Mutating a minibinder against a Robinsoniella DUF961 protein

The binder covered a surface made largely of beta strands, bordered by loops and a stretch of helix, on a DUF961 domain-containing protein from Robinsoniella. Every structure and binding outcome described here was computed rather than measured.

Target sequence: MNLINVKPNIKDLFGRLEMGRIEDFPTRRGEEPLKKVNLFSDVQINDNVYVLVPPKKIDRTLKPDDLVEIVEPRLEAYGVVRGNRAYTKYRMYGAELKKAQ

Starting minibinder, 90 residues: GFKLDYEKIGANPTEKEMEEIIKESEEIIKKKDAKGIASLFAQQGLHIILAYAEKVKDEKKRKKYLEVAQKLLQLLLEEDPKEAWEFIRQ

Backbone model:
């Protein structure tokens, strides 16, 4: 599997982000654990937005609907083939999730 | 538009088709005029480039293809974030 990584501008894509539900994210043995943090965007109102963040890097004071900032966001992408068509899969990571001001 | 029908090519470009896809991608990157053309090309060409990179045995070619795909996606994110999200959210 060959990955590319890009640096998204969170404000341009999603505007303001509010804290949603946190879910476990399955990782392989030996990989650092991750949480899937669901987010609400005021630009992508009807879409599911989430970020993968290490549990220890999520600000413990975050409450539902708090405004959040993703520290060092990166978008990981790779190619997949299904039948005769090519697709791309994506994952968004953050080094940390903290309260926005 | 583009010289190739990327929808028709699907997951199985010939080597010559792949060379043309890369050439067109490099022109889009060079010009940085990404809106209409880059949006259309990045949605289809990126899928093809990334899928083909999984098959390529020549390491130099694979690195080049991945670099082109990365620049295309980065350019799309910078120049047309709404279209970039349509591409990503699938």
């Amino acid at each position: 599997m060959n990955l590319i990584n890009v640096k998204p501008n969170i404000k341009d894509l999603f505007g303001r982000l509010e804290m949603g539900r946190i879910e476990d994210f399955p990782t392989r043995r030996g990989e650092e654990p991750l949480k899937k943090v669901n987010l609400f965007s005021d630009v992508q109102i009807n879409d599911n937005v989430y970020v993968l963040v290490p549990p220890k890097k999520i600000d413990r004071t975050l409450k539902p609907d708090d405004l959040v900032e993703i520290v060092e966001p990166r978008l990981e992408a790779y190619g997949v083939v299904r039948g005769n068509r090519a697709y791309t899969k994506y994952r968004m990571y953050g080094a940390e999730l903290k309260k926005a001001q | 538009g583009f010289k190739l029908d990327y929808e028709k090519i699907g997951a199985n470009p010939t080597e010559k088709e792949m060379e043309e896809i890369i050439k067109e991608s490099e022109e889009i990157i060079k010009k940085k005029d990404a809106k209409g053309i880059a949006s259309l090309f990045a949605q289809q060409g990126l899928h093809i480039i990334l899928a083909y990179a999984e098959k390529v045995k020549d390491e130099k070619k694979r690195k080049k293809y991945l670099e082109v795909a990365q620049k295309l996606l980065q350019l799309l994110l910078e120049e047309d974030p709404k279209e970039a999200w349509e591409f990503i959210r699938q």

Binder helices 3, 4 and 5 supplied most of the interface, helped by an early loop. Each round mutated the running best, initially the starting design. Below, target residues are labeled as such, and all others belong to the binder.

Round 1 tried I48V+Q70W. I48 grazed target A86, while Q70 lay against target I4 and N5 and hydrogen-bonded to the latter's backbone. Think of this pair as a predicted downgrade to binding. W70 kept that bond and reached target V6, but Q74 lost its hold on target V6 and K7, suggesting that the large ring displaced its neighbor.

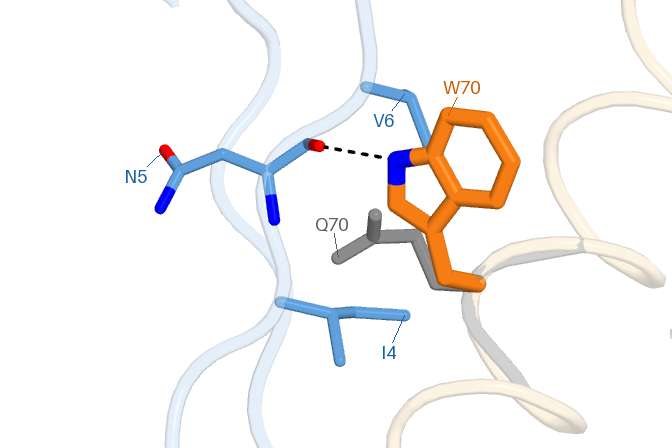
Q70W beside target I4, N5 and V6, with the old side chain gray, the new one orange and target residues blue. Throughout, dashed lines are the polar contacts of just the one model drawn; some don't hold up in repeat predictions, and the text doesn't count them.

Round 2 tested A11V+H47L. A11 shared a backbone hydrogen bond with target N84, and H47 hydrogen-bonded to target T88. On the matter of these mutations, predicted binding suffered. Both links disappeared. Leucine's side chain cannot hydrogen-bond, and branched valine may have shifted the loop.

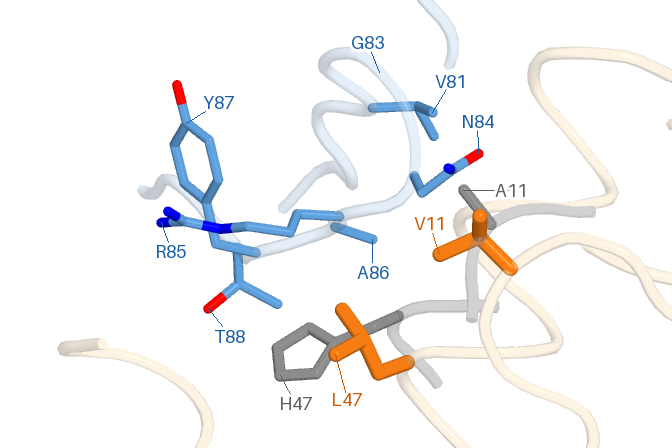
A11V and H47L with target V81, N84, A86 and T88.

Round 3 combined A11F+A51W+Q70L+I88V. Both alanines sat near target V81 and A86, Q70 met target I4 and N5, and I88 met target L75 and Y90. The set was predicted to strongly disfavor complex formation. No reliable binding arrangement emerged, perhaps because aromatic rings could not fit where alanines had been.

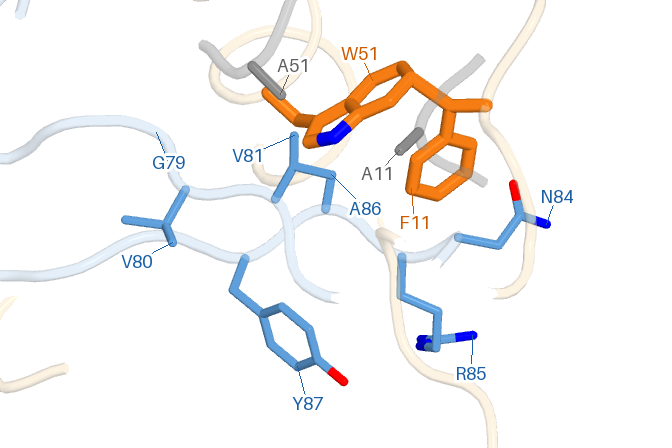
A11F and A51W overlaid on the earlier pose, near target G79, V81 and A86.

Round 4 introduced L50R+L73H. L50 rested on target I4, Y78 and T88, and L73 on target I4 and V6. Think of this as a large downgrade to computed binding. The binder could not be placed with confidence, plausibly because charged or polar groups were costly to bury in this mostly nonpolar patch.

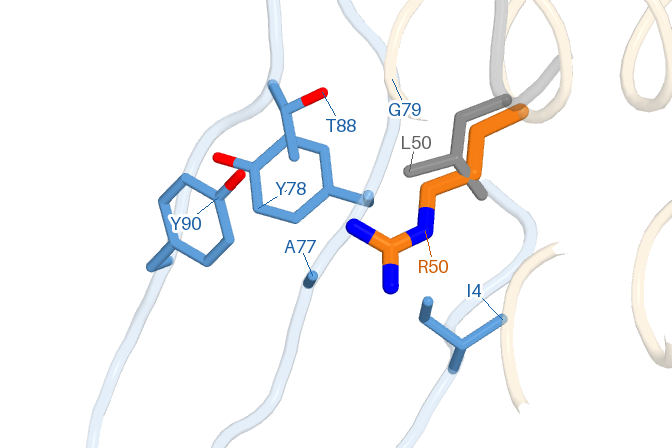
L50R among target I4, Y78, T88 and Y90.

Round 5 made E54M+I88L. E54 touched target M1 and hydrogen-bonded to target N2, while I88 contacted target L75 and Y90. As for this pair, predicted binding was essentially unaffected, and neither mutation was kept. M54 lay against target N2 and G79 without hydrogen bonds, and L88 retained only target Y90. A new bond from R62 to target N2 may have helped compensate.

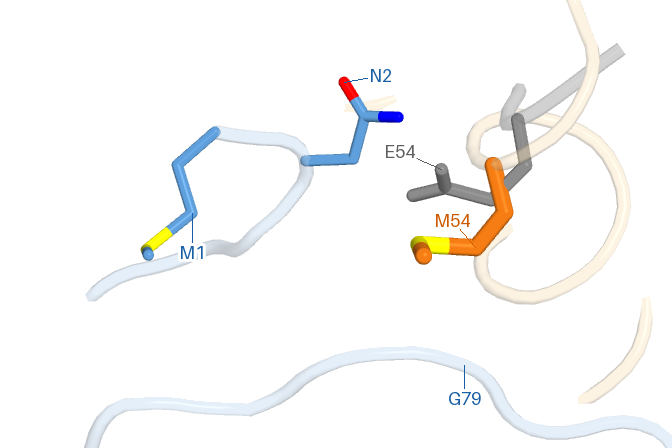
E54M beside target M1, N2 and G79.

Round 6 tried R62Y+A84V. R62 leaned on target N2, whereas A84 had no consistent partner. The mutations likely disfavored complex formation, according to the prediction. Y62 hydrogen-bonded to target N2 while E54 stopped doing so, which suggested competition for the same polar residue.

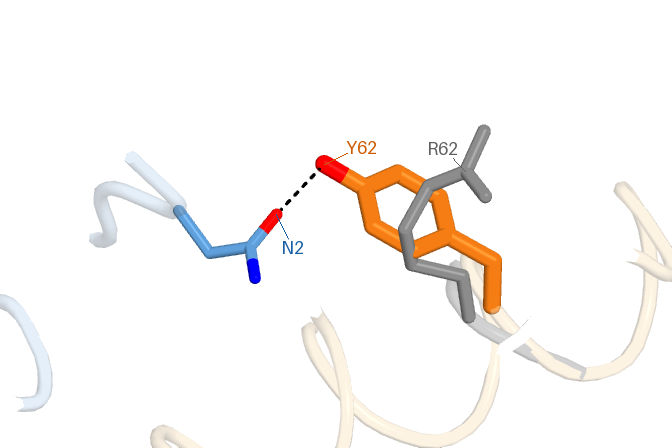
R62Y next to target N2.

Round 7 brought H47N+L50W+A51K+L73W. H47 bonded to target T88, both leucines touched target I4, and A51 skimmed target G79, V81 and A86. Think of the combination as a major predicted downgrade. It yielded no trustworthy complex. The tryptophans may have overfilled the interface, though no single mutation could be blamed.

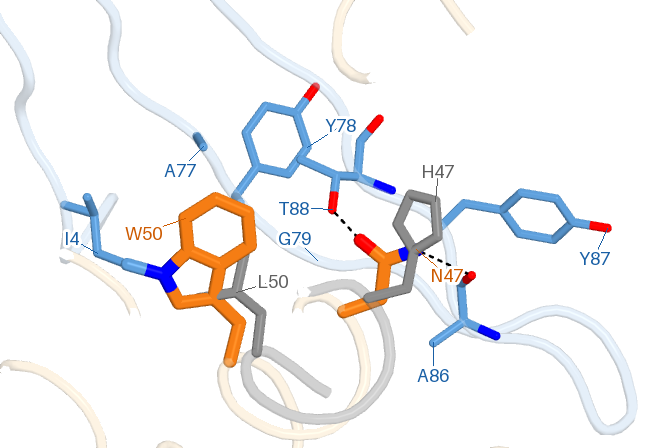
H47N and L50W with target I4, Y78, Y87 and T88.

Round 8 tested E7W+E54W+R62Q+L66H. E7 had no lasting contact, the others all met target N2, and L66 also met target I4. On the matter of this set, modelled binding suffered. W7 gained target R85, but W54, Q62 and H66 all lost target N2, a loss that probably outweighed the gains.

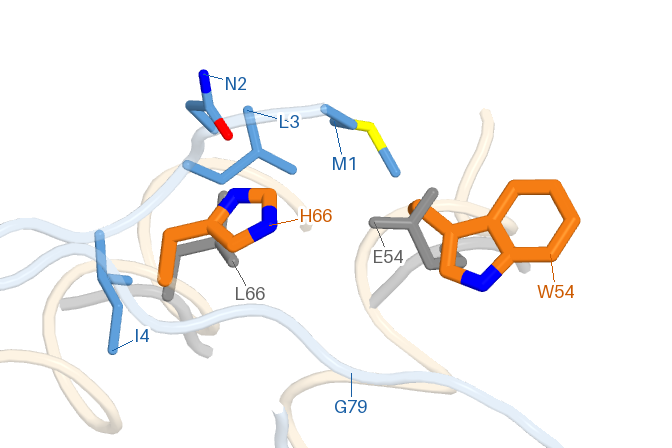
E54W and L66H near target M1, N2 and I4.

Round 9 introduced H47F+L66K. H47 lay along target A86, Y87 and T88, and L66 covered target N2 and I4. The pair was expected to disfavor complex formation. F47 reached target G79 but lost the bonds to target T88, K66 kept only target I4, and the loop around A11 shed contacts. As in round 2, nonpolar contact seemed a poor substitute for hydrogen bonding at position 47.

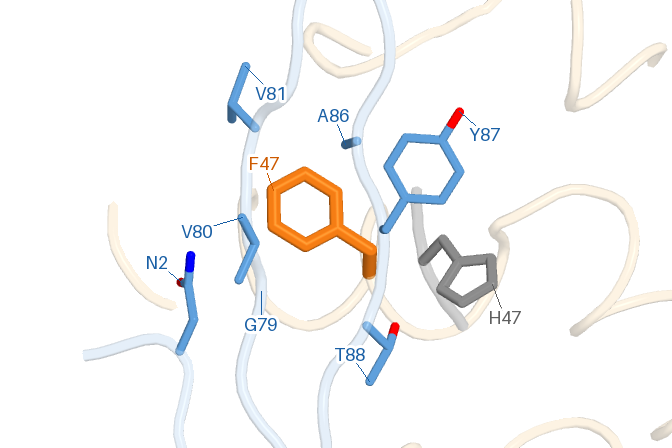
H47F with target G79, A86, Y87 and T88.

Round 10 combined A11L+L50F+A53I+F87Y. A11 bonded to target N84, L50 sat on target I4, Y78 and T88, and A53 and F87 brushed target N2 and Y90, respectively. Think of these as a downgrade to predicted binding. F50 exchanged target T88 for G79 and I53 settled against target N2, but hydrogen bonds to target N84 and the backbone of target T88 vanished. The added bulk may have nudged those partners apart.

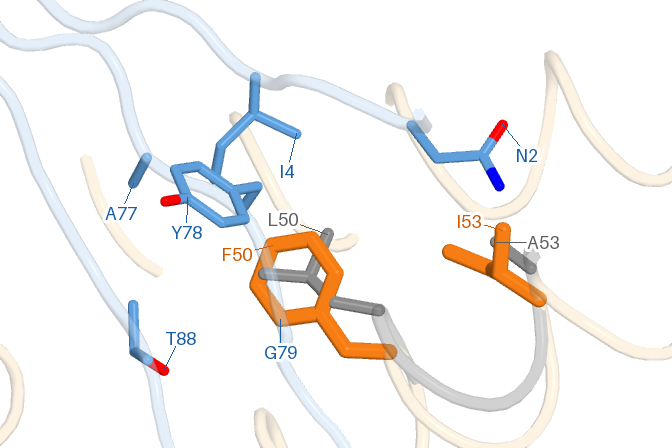
L50F and A53I near target N2, I4, Y78 and G79.

Round 11 made H47N+E54N, both in helix 3. H47 hydrogen-bonded to target T88, and E54 to target N2. With this pair, predicted binding improved, and the variant became the running best. N47 kept a bond to target T88, while N54 kept those to target N2 and added the backbone of target G79. Asparagine's short amide both donates and accepts hydrogen bonds, which may have suited these sites, although neither mutation was tested alone.

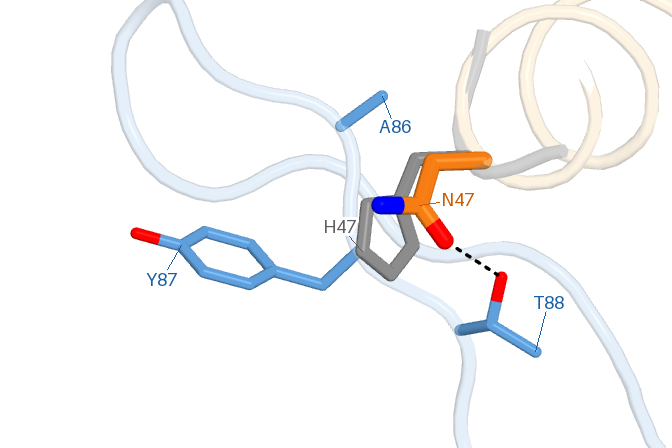
H47N beside target A86, Y87 and T88.

Round 12 tried A11L+L50F+A51R+A69K. A11 and A51 lay by target V81 and A86, L50 contacted target I4, A77, Y78 and T88, and A69 just reached target I4. The set was computed to weigh heavily against complex formation. No dependable arrangement was found, and crowding from the larger side chains was a plausible cause.

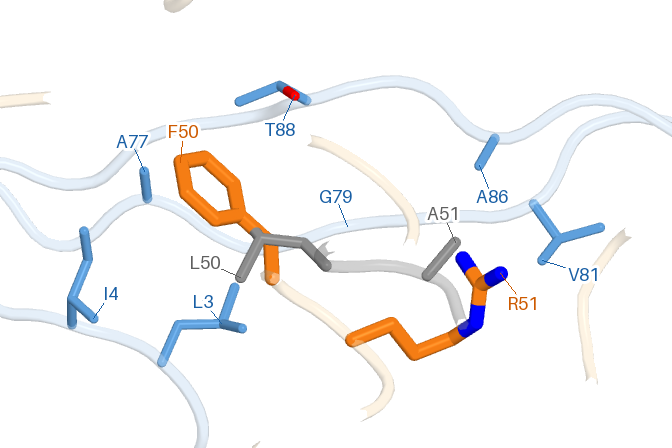
L50F and A51R among target I4, G79, V81 and T88.

Round 13 tested M18I+E20I+A38H+R89K. Only R89 had a steady contact, a salt bridge to target D47. Think of this set as a predicted upgrade to binding; it joined H47N+E54N in the running best. K89 preserved the bridge and W85 gained packing against target D47, though the similarly charged E86 also drew near that aspartate. These contacts did not clearly explain the gain, and the mutations away from the interface may have contributed.

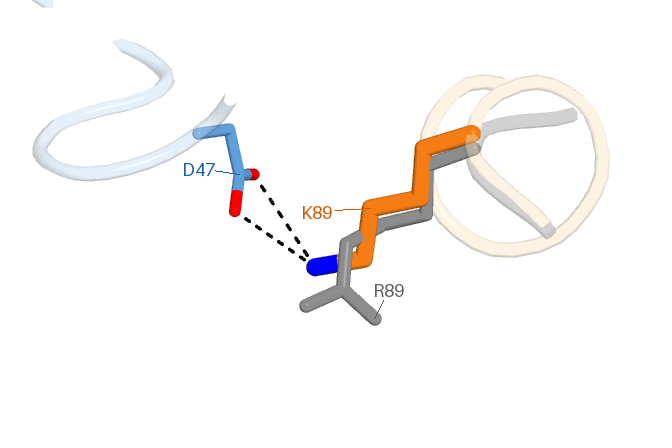
R89K next to target D47.

Round 14 introduced A53V+A69I. A53 lightly touched target N2, and A69 rested on target I4. On the matter of this pair, predicted binding suffered greatly. V53 pressed against target N2 and I69 stayed on target I4, while L73 lost target Y90 and Q74 gained a bond to target K7. Tight space may have penalized the branched side chains, but the contacts did not account for so large a drop.

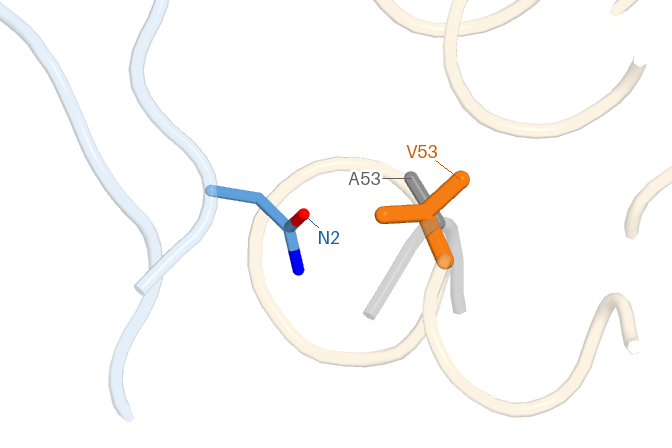
A53V beside target N2.

Round 15 made A69W+W85N. A69 touched target I4, while W85 spanned target F14, Q44, D47 and V49, hydrogen-bonding to the aspartate. The pair was predicted to sharply disfavor complex formation. The binder's placement became uncertain, possibly from adding a large ring in a tight spot, removing one from a broad contact, or both.

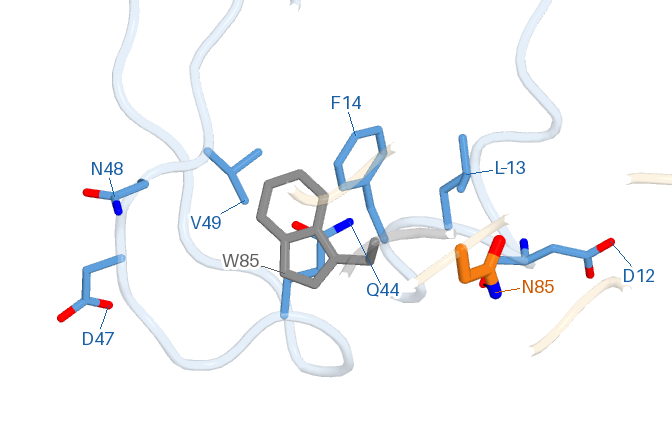
W85N with target F14, Q44, D47 and V49.

Round 16 combined G10A+L73P+P81I+F87M. L73 met target V6 and Y90, P81 met target D12 and L13, and G10 and F87 grazed target N84 and Y90, respectively. Think of this as a steep downgrade to modelled binding. No convincing complex resulted. Proline lacks the backbone hydrogen that a helix relies on, so L73P may have distorted helix 4.

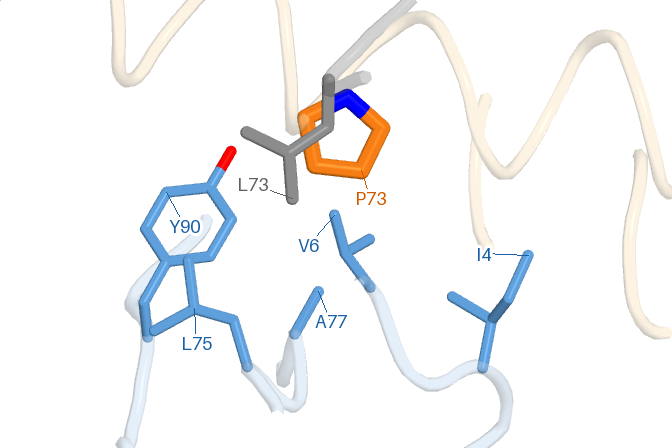
L73P near target I4, V6, L75 and Y90.

Round 17 tried L66K+L77G+W85F+K89E. L66 contacted target N2 and I4, L77 contacted target V6 and L13, and both W85 and K89 engaged target D47. As for these mutations, computed binding suffered severely. No reliable pose remained to inspect, but glycine presumably gave up nonpolar packing, and glutamate could have repelled target D47.

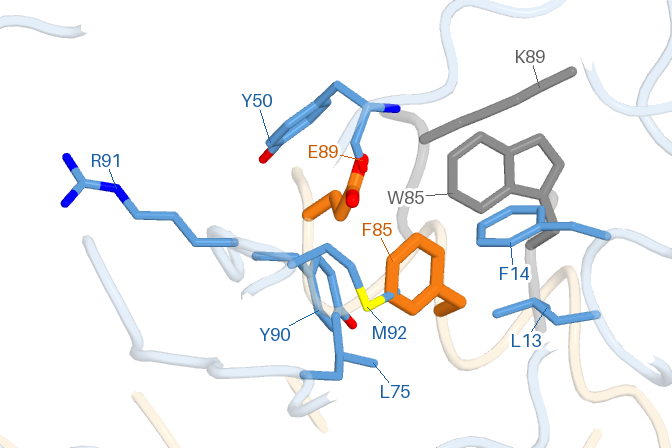
W85F and K89E overlaid on the earlier pose, with target L13, F14, L75 and Y90.

Round 18 tested G10K+L77I. G10 skirted target N84, and L77 lay on target V6 and L13. The pair likely left complex formation about unchanged in the prediction, and the running best stood. K10 gained contact with target N84 but approached the positive charge of target R85, while I77 kept only target L13. The gain and the costs may have cancelled.

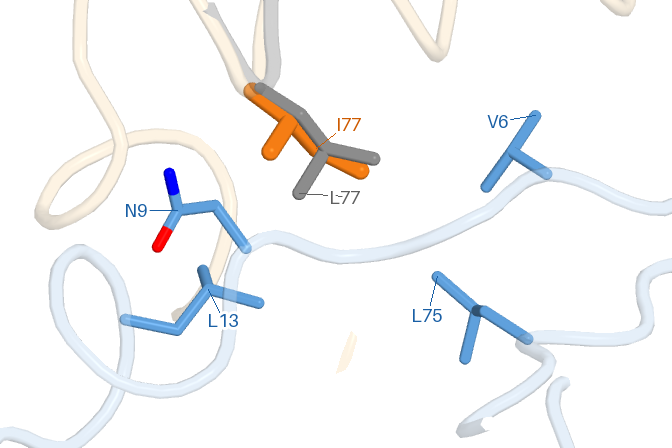
L77I among target V6, N9, L13 and L75.

The overall best was the design from round 13, carrying M18I+E20I+A38H+H47N+E54N+R89K. It was predicted to bind far better than the start, with a confidently modelled interface.

Final sequence: GFKLDYEKIGANPTEKEIEIIIKESEEIIKKKDAKGIHSLFAQQGLNIILAYANKVKDEKKRKKYLEVAQKLLQLLLEEDPKEAWEFIKQ

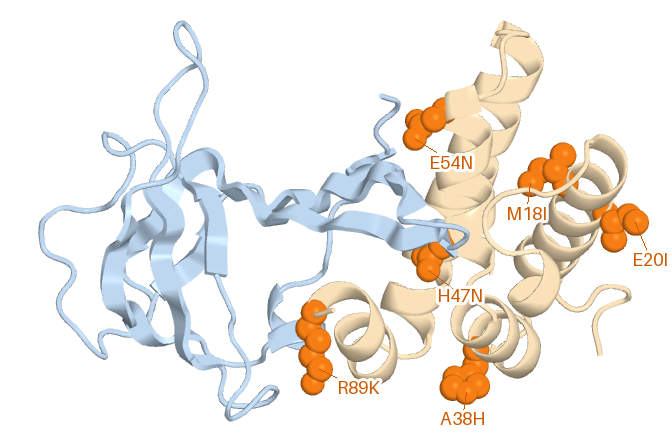
The whole final complex, with the target pale blue, the binder pale orange and side chains that differ from the start as orange spheres.

Against this target, the predictions favored a nonpolar center of moderately sized side chains: L50, L66, L73, L77 and I88 over target I4, V6, L13, L75, Y78 and Y90. Around it they favored amides, with N47 bonding to target A86 and T88, N54 to target N2 and G79, and Q70 to target N5, although methionine was tolerated at 54. Small A11 held the loop against target N84, broad W85 covered target F14 and V49, and a positive charge at 89 paired with target D47.

The predictions disfavored variants that enlarged the alanines at 11, 51, 53 or 69, made 47 nonpolar, put rings or charge at 50 or 73, placed proline in helix 4, or replaced W85. Because mutations always came in groups, each of these preferences remained an inference.